Interviewer: How does a binder cover a hydrophobic patch while satisfying the charged groups around it? That is the problem on our target, an unannotated protein from a freshwater metagenome, possibly a single domain of it.

Target: MAPVQVRGIPVAEAFEPYLLDLVKKFKKAGIRADIDTSDDRMQKKIRNAQLEKIPYMMIVGEDDQKAGTVSFRYRNGDQKNGINVDQAIEEILLAIKNRTQI

Starting minibinder: QREFEALSNAEKVRIVVREMAESALGQRALESEDGLSGNEMYAAISEVEALTPAQRRFARRHAFLVQMALERELDRLRRLRRQ

Folding the sequences together gives this model.
Amino acid sequence: MAPVQVRGIPVAEAFEPYLLDLVKKFKKAGIRADIDTSDDRMQKKIRNAQLEKIPYMMIVGEDDQKAGTVSFRYRNGDQKNGINVDQAIEEILLAIKNRTQI
Amino acid sequence: QREFEALSNAEKVRIVVREMAESALGQRALESEDGLSGNEMYAAISEVEALTPAQRRFARRHAFLVQMALERELDRLRRLRRQ
Repeated sequence: MAPVQVRGIPVAEAFEPYLLDLVKKFKKAGIRADIDTSDDRMQKKIRNAQLEKIPYMMIVGEDDQKAGTVSFRYRNGDQKNGINVDQAIEEILLAIKNRTQI
Repeated sequence: QREFEALSNAEKVRIVVREMAESALGQRALESEDGLSGNEMYAAISEVEALTPAQRRFARRHAFLVQMALERELDRLRRLRRQ
């Protein structure tokens, strides 16, 4: 079980405030979450999260901020875009309770 | 413009990435081993004159995909320059 379950990765610093608010919501729900605020190449941020074995990368951009949604990249490489934030929290909490994630 | 919107996301990404790589910002990034940071890439979406409004909207909507693809394209072009 990774010490961080959800890593927030903004596509640019303009989206850091929205992402920090999401991290707070995830933490409030009992999910271990943080944010990568480095000004690095995106491939490096993804690789670092993979090396730390973080199961969920929470990626946000302009559409997510405007719609109040979030996009996820999973450790297996799958991606889901534009997910309702409360729904995403519920799905991750269920996965944690069932201990079905890898 | 309508023709662009009918393309697949993969084709749209390739068109946008080509324009960004050919831009002055993309050419400067080829001279650097560090490449483009996320902030530099996102700013370039607004600044690259060659992008049409439809291409710019697509790039902002899919900035993660565009950034990943642009990073790969710049790495490829650097390798070709060394040959």

Designer: Binder Y42, F64 and M68 cover the patch, which includes target V11, F15 and M42, while polar side chains meet the rim. All structures and binding effects here are computed, not measured. Each design is compared with the template, the best sequence so far.

Interviewer: What do the binder replacements D34W and N39Y do?

Designer: Predicted affinity falls sharply. Loop residue D34 only grazes target R41, but N39, in helix 4, hydrogen-bonds to target D39 and the backbone of E13. Tyrosine may be too bulky there, though no reliable pose shows it.

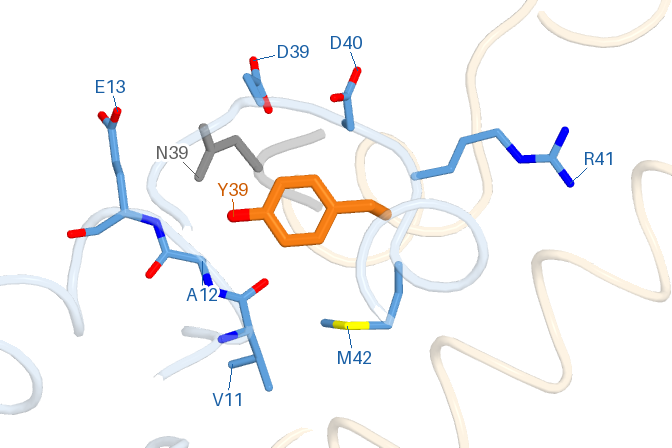
N39Y is overlaid on the template's pose, with the old side chain gray, the new orange, and target residues including E13 and D39 blue. Each close-up shows one of several predicted models, with close polar atoms joined by dashes; only those that persist from model to model count as bonds in the text.

Interviewer: And R60E with E71M, in helix 5?

Designer: That comes out far behind in the prediction, with no dependable pose. E71 hydrogen-bonds to the backbone of target M42 and Q43, which methionine can hardly reproduce. R60E may also bring like charge toward target E62.

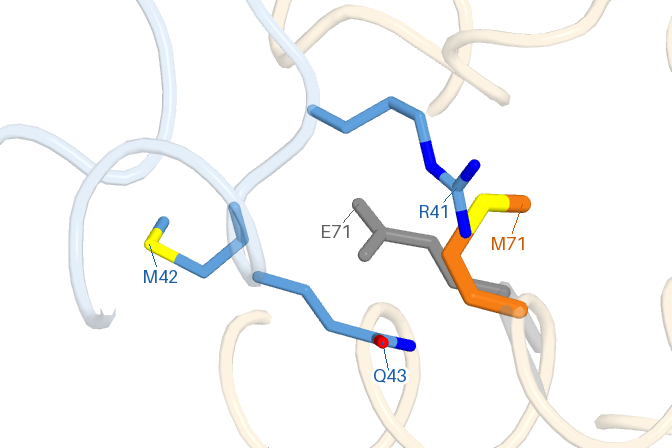
E71M is overlaid on the template's pose beside target R41, M42 and Q43.

Interviewer: What about G38H and Y42N, in helix 4?

Designer: The pair is strongly disfavored by the calculation, and its placement is uncertain. G38 bonds backbone to backbone with target D40, where histidine may not fit. Asparagine probably cannot cover target V11, A12 and F15 as Y42 does.

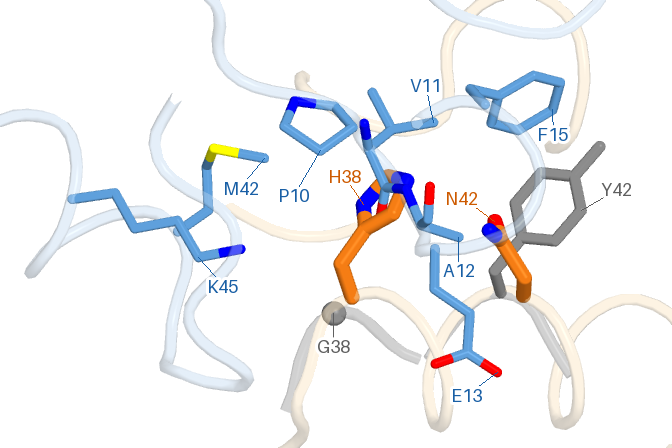
Y42N and G38H are overlaid on the template's pose near target V11, F15 and K45.

Interviewer: Suppose we combine R60F, R61L, F64Y and Q67R?

Designer: That design is predicted to bind much worse. Its contacts are unresolved, but leucine cannot keep R61's salt bridge to target D63, and tyrosine adds a hydroxyl where F64 nestles against hydrophobic target M42, I46 and I59. Either could matter.

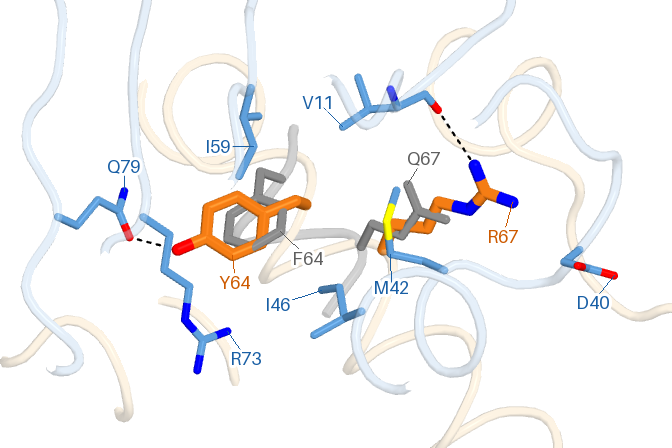
F64Y and Q67R appear with target M42, I46 and I59.

Interviewer: How do N39T and D75V fare?

Designer: They are predicted to weaken binding greatly, leaving no trustworthy pose. Threonine may fall short of N39's hydrogen-bond partners, and valine cannot form D75's salt bridge from helix 5 to target R41.

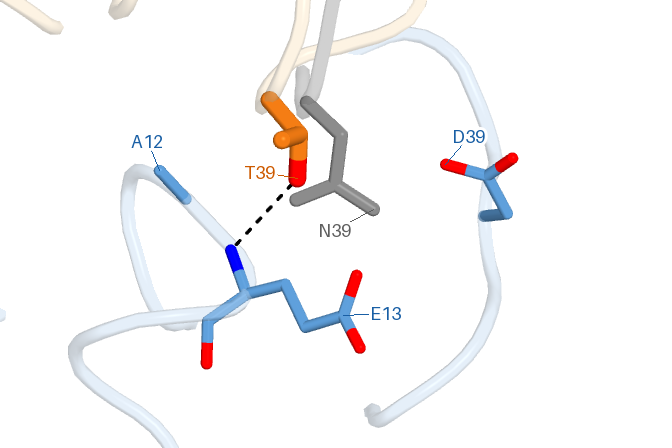
N39T is shown beside target A12, E13 and D39.

Interviewer: And N39H with Q67F?

Designer: Predicted affinity again falls steeply, and the binder cannot be placed reliably. Histidine may misalign N39's hydrogen bonds, while phenylalanine may crowd the spot where Q67 rests on target M42.

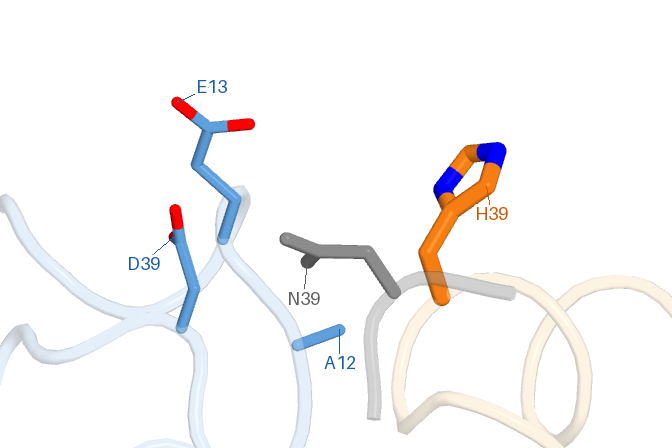
N39H is shown near target E13 and D39.

Interviewer: What happens with R60I and R72F?

Designer: They come out far behind in the prediction. These helix 5 arginines only brush target E62 and Q43, respectively, and no clear new pose emerges, so contacts do not explain the loss.

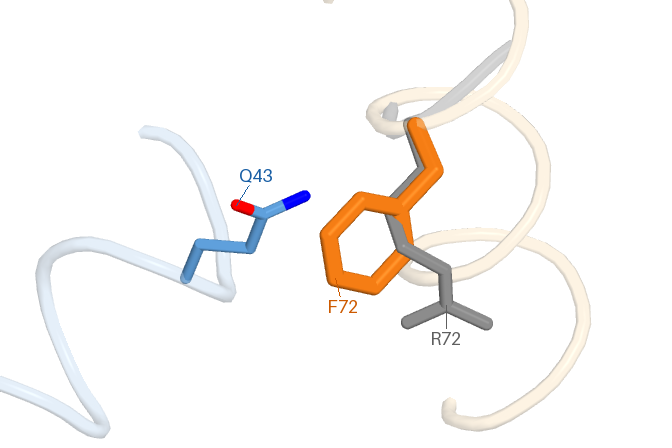
R72F is overlaid on the template's pose beside target Q43.

Interviewer: What about G38S and E71D?

Designer: Predicted affinity rises, and this becomes the template. S38 keeps the backbone bond to target D40 and adds a hydrogen bond to target K45. The shorter D71 gives up bonds to target M42 and Q43 but forms a salt bridge with target R41. Either new contact could be responsible.

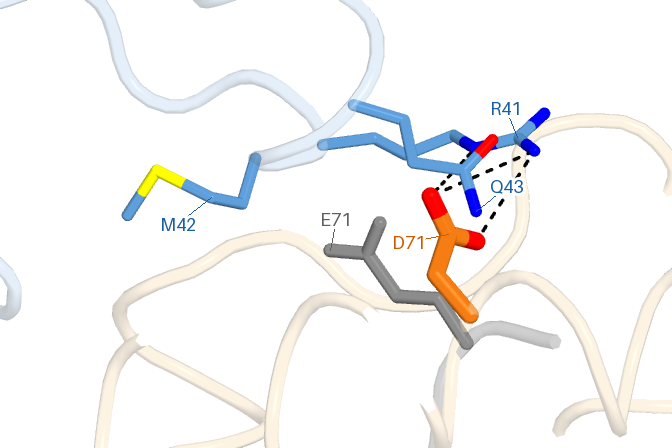
E71D appears with target R41, M42 and Q43.

Interviewer: How about L36Q, S38D, F64Q and R72Q?

Designer: The calculation strongly disfavors them and settles on no pose. Glutamine puts a polar amide where F64 covers target M42, I46 and I59, a plausible cost, though S38's bond to target K45 and R72's contact with target Q43 are also at stake.

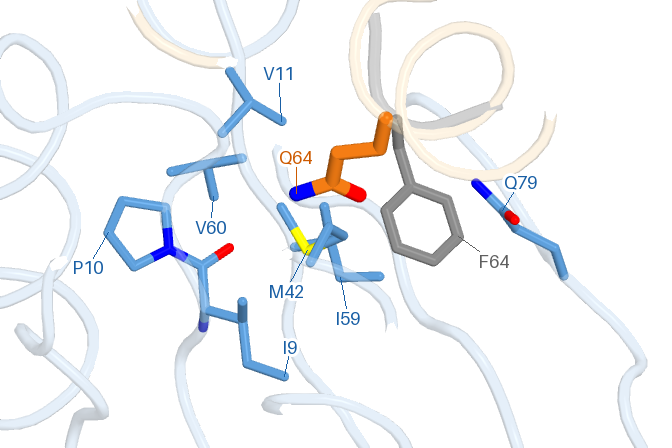
F64Q is overlaid on the template's pose near target M42, I59 and Q79.

Interviewer: And two leucines, S38L and F64L?

Designer: They are predicted to bind far worse, with the new contacts uncertain. L38 has no hydroxyl for target K45, and L64, although hydrophobic, may fill less of the patch than a ring does.

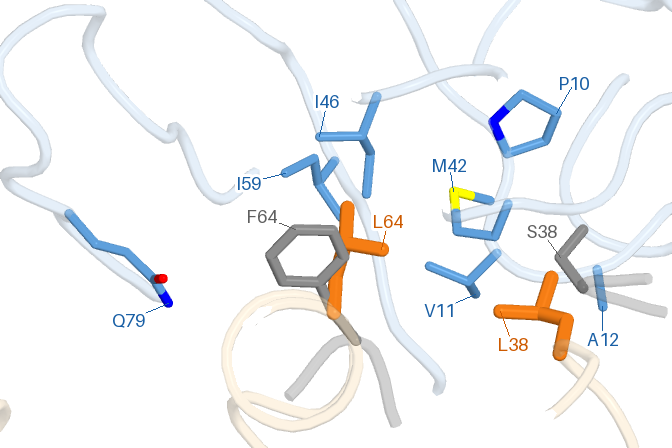
F64L and S38L appear with target V11, M42 and I59.

Interviewer: What do E33Q, N39K, Q67H and R72G do?

Designer: Predicted affinity drops a long way, with no convincing pose. E33 has no stable contact, but N39 and Q67 bond to the backbone of target E13 and V11, respectively. Lysine and histidine may not match the geometry of those amides.

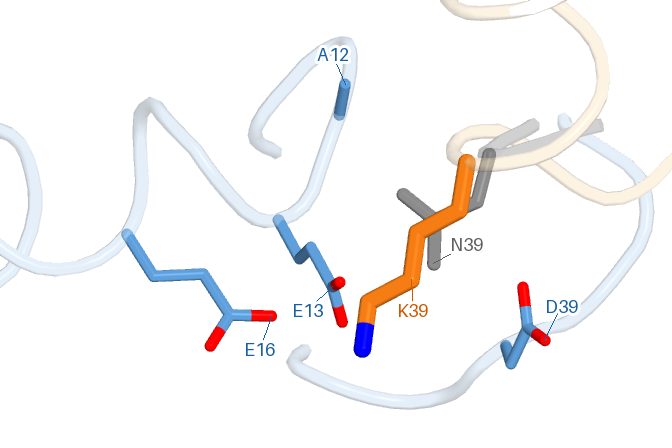
N39K is overlaid on the template's pose near target E13, E16 and D39.

Interviewer: And L36E with D71E?

Designer: That lands far behind in the prediction, without a reliable pose. Lengthening D71 may disturb its salt bridge to target R41. Yet glutamate fits there in the starting design, so the new charge at loop position 36 could matter too.

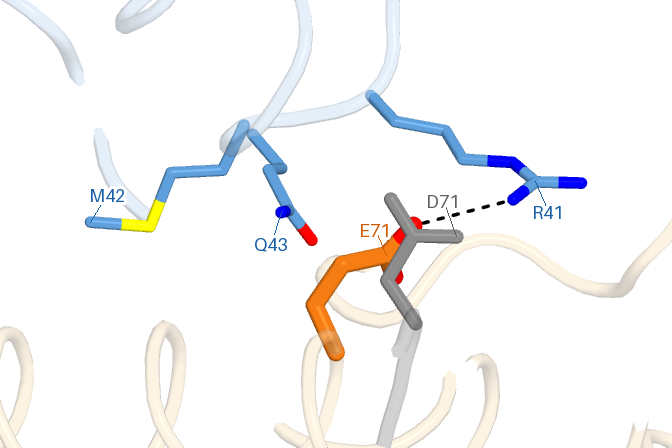
D71E is shown beside target R41, M42 and Q43.

Interviewer: What about E33K and Y42E?

Designer: They are predicted to weaken binding severely. The pose is uncertain, but replacing Y42's ring with a carboxylate probably suits nonpolar target V11, A12 and F15 poorly.

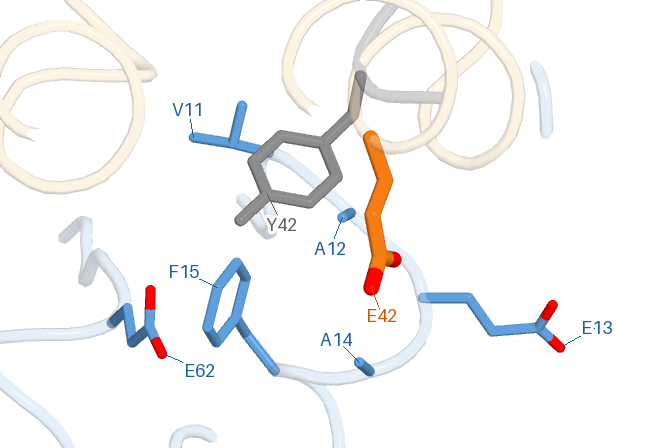
Y42E appears with target V11, A12, F15 and E62.

Interviewer: How do S37D and S38V fare?

Designer: They are heavily disfavored by the calculation, with no settled placement. Loop residue S37 hydrogen-bonds to target D39, which aspartate might repel, and valine lacks S38's hydroxyl for target K45.

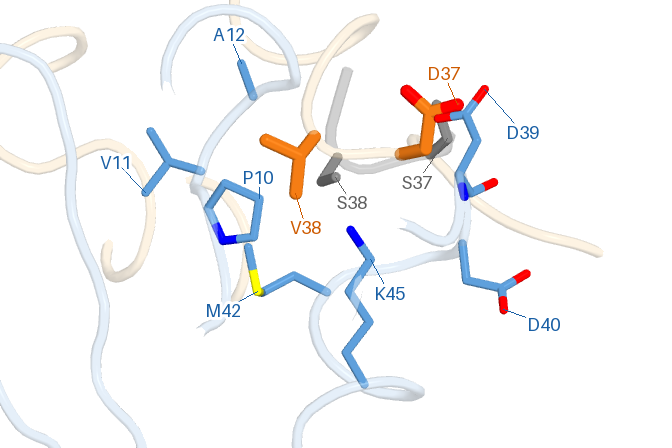
S38V and S37D are overlaid on the template's pose near target D39, D40 and K45.

Interviewer: And E47T with R72D?

Designer: That comes out ahead in the prediction, so both carry forward. Position 47, in helix 4, makes no lasting contact either way. D72 hydrogen-bonds to target Q43, where arginine merely rests against it, making R72D the likelier contributor, though it is not isolated.

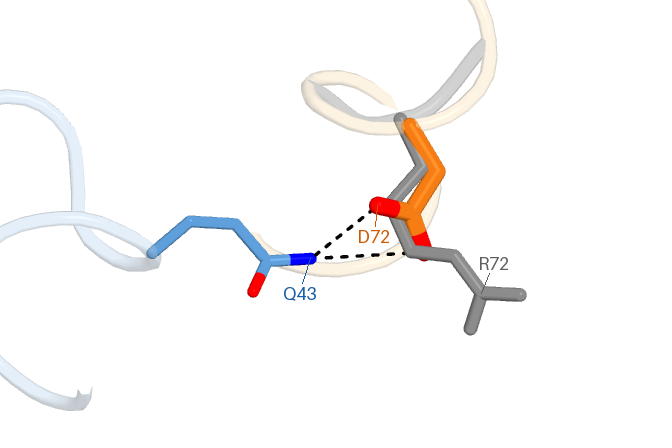
R72D is shown beside target Q43.

Interviewer: What happens with L25A, G26V, S38A and Q67A?

Designer: Predicted affinity falls sharply. The two helix 3 positions make no regular target contact. A38 and A67 still touch target M42 but lose hydrogen bonds to target K45 and V11, respectively, and binder N39 loses its bond to target D39. A new bond from Y42 to target E62 apparently cannot compensate.

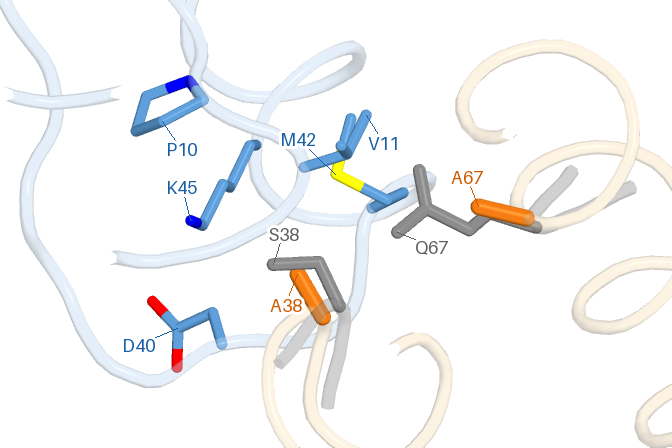
S38A and Q67A appear with target V11, M42 and K45.

Interviewer: And R60D with F64I?

Designer: This design is predicted to bind much worse. I64 retains target M42 and I59 but no longer reaches I46, R73 or Q79, and D60 sits near like-charged target E62. Binder N39 and Q67 each lose a hydrogen bond too, so the cost is probably shared.

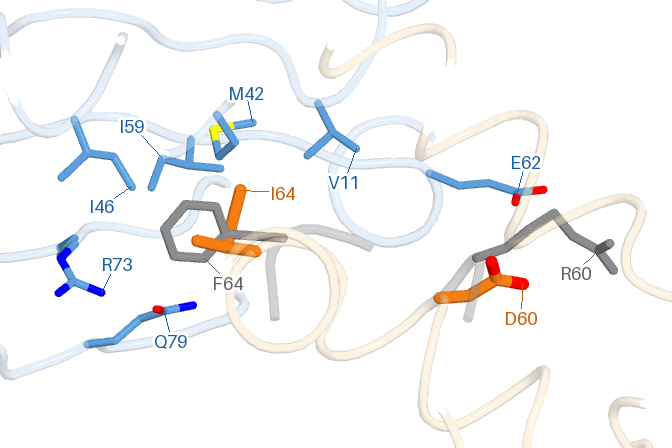
F64I and R60D appear with target M42, I46, I59 and E62.

Interviewer: What do M41S, Y42W, S46N and L65N do?

Designer: They are predicted to strengthen binding, and all enter the template. W42 keeps target V11, A12 and F15 covered and extends to E62, so the larger ring may help. Binder S41 and N46 make no consistent contact, and N65 just skims target Q79. Elsewhere, D71 gains a bond to target M42's backbone, although binder R78 now sits near like-charged target R41.

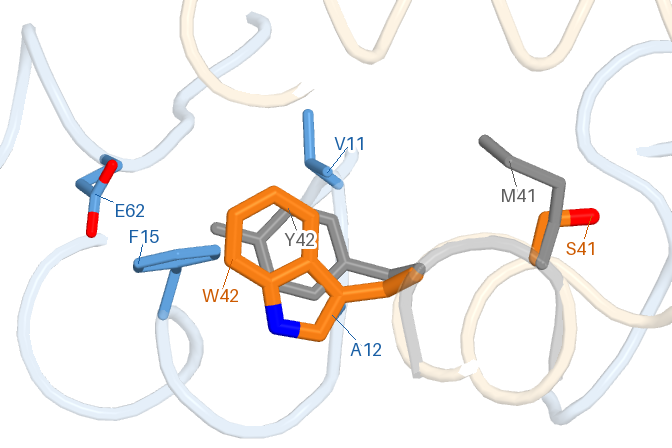
Y42W and M41S appear with target V11, A12, F15 and E62.

Interviewer: How about D34N, L36Y, R61I and A63S?

Designer: They come out behind in the prediction, so the template stays. I61 still touches target D63 but loses the salt bridge, the likeliest cost. S63 keeps alanine's contact with target V11, and both loop positions still only graze target R41.

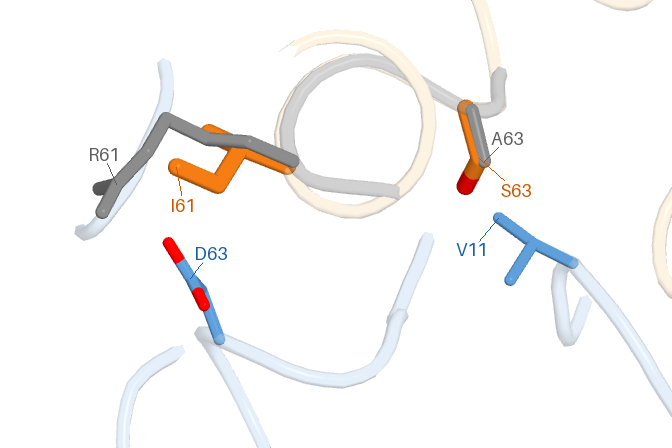
R61I and A63S are shown with target V11 and D63.

Interviewer: Which design is best overall?

Designer: The one carrying G38S, M41S, Y42W, S46N, E47T, L65N, E71D and R72D, which is predicted to bind far better than the start.

Its sequence: QREFEALSNAEKVRIVVREMAESALGQRALESEDGLSSNESWAAINTVEALTPAQRRFARRHAFNVQMALDDELDRLRRLRRQ

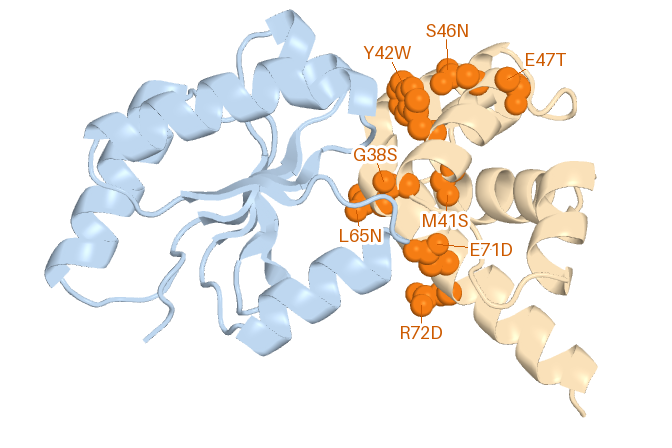
The final complex shows the target in pale blue and the binder in pale orange, with side chains changed from the start as orange spheres.

Interviewer: So what does this target want from a binder?

Designer: The predictions favor two aromatic anchors: tryptophan or tyrosine at 42 over target V11, A12 and F15, and phenylalanine at 64 against target M42, I46 and I59, with binder M68 alongside.

Around them, they favor compact hydrogen-bonding groups: S37, S38 and N39 facing target D39, D40, K45 and E13, plus Q67 reaching target V11's backbone. At the rim, they favor R61 opposite target D63, and aspartates at 71, 72 and 75 around target R41 and Q43.

Because the replacements come in groups, each preference is an inference. Still, the predictions argue against smaller or more polar anchors, bulk at 38, replacing the amides at 39 and 67, removing the rim's salt bridges, and placing acids beside target D39 or E62.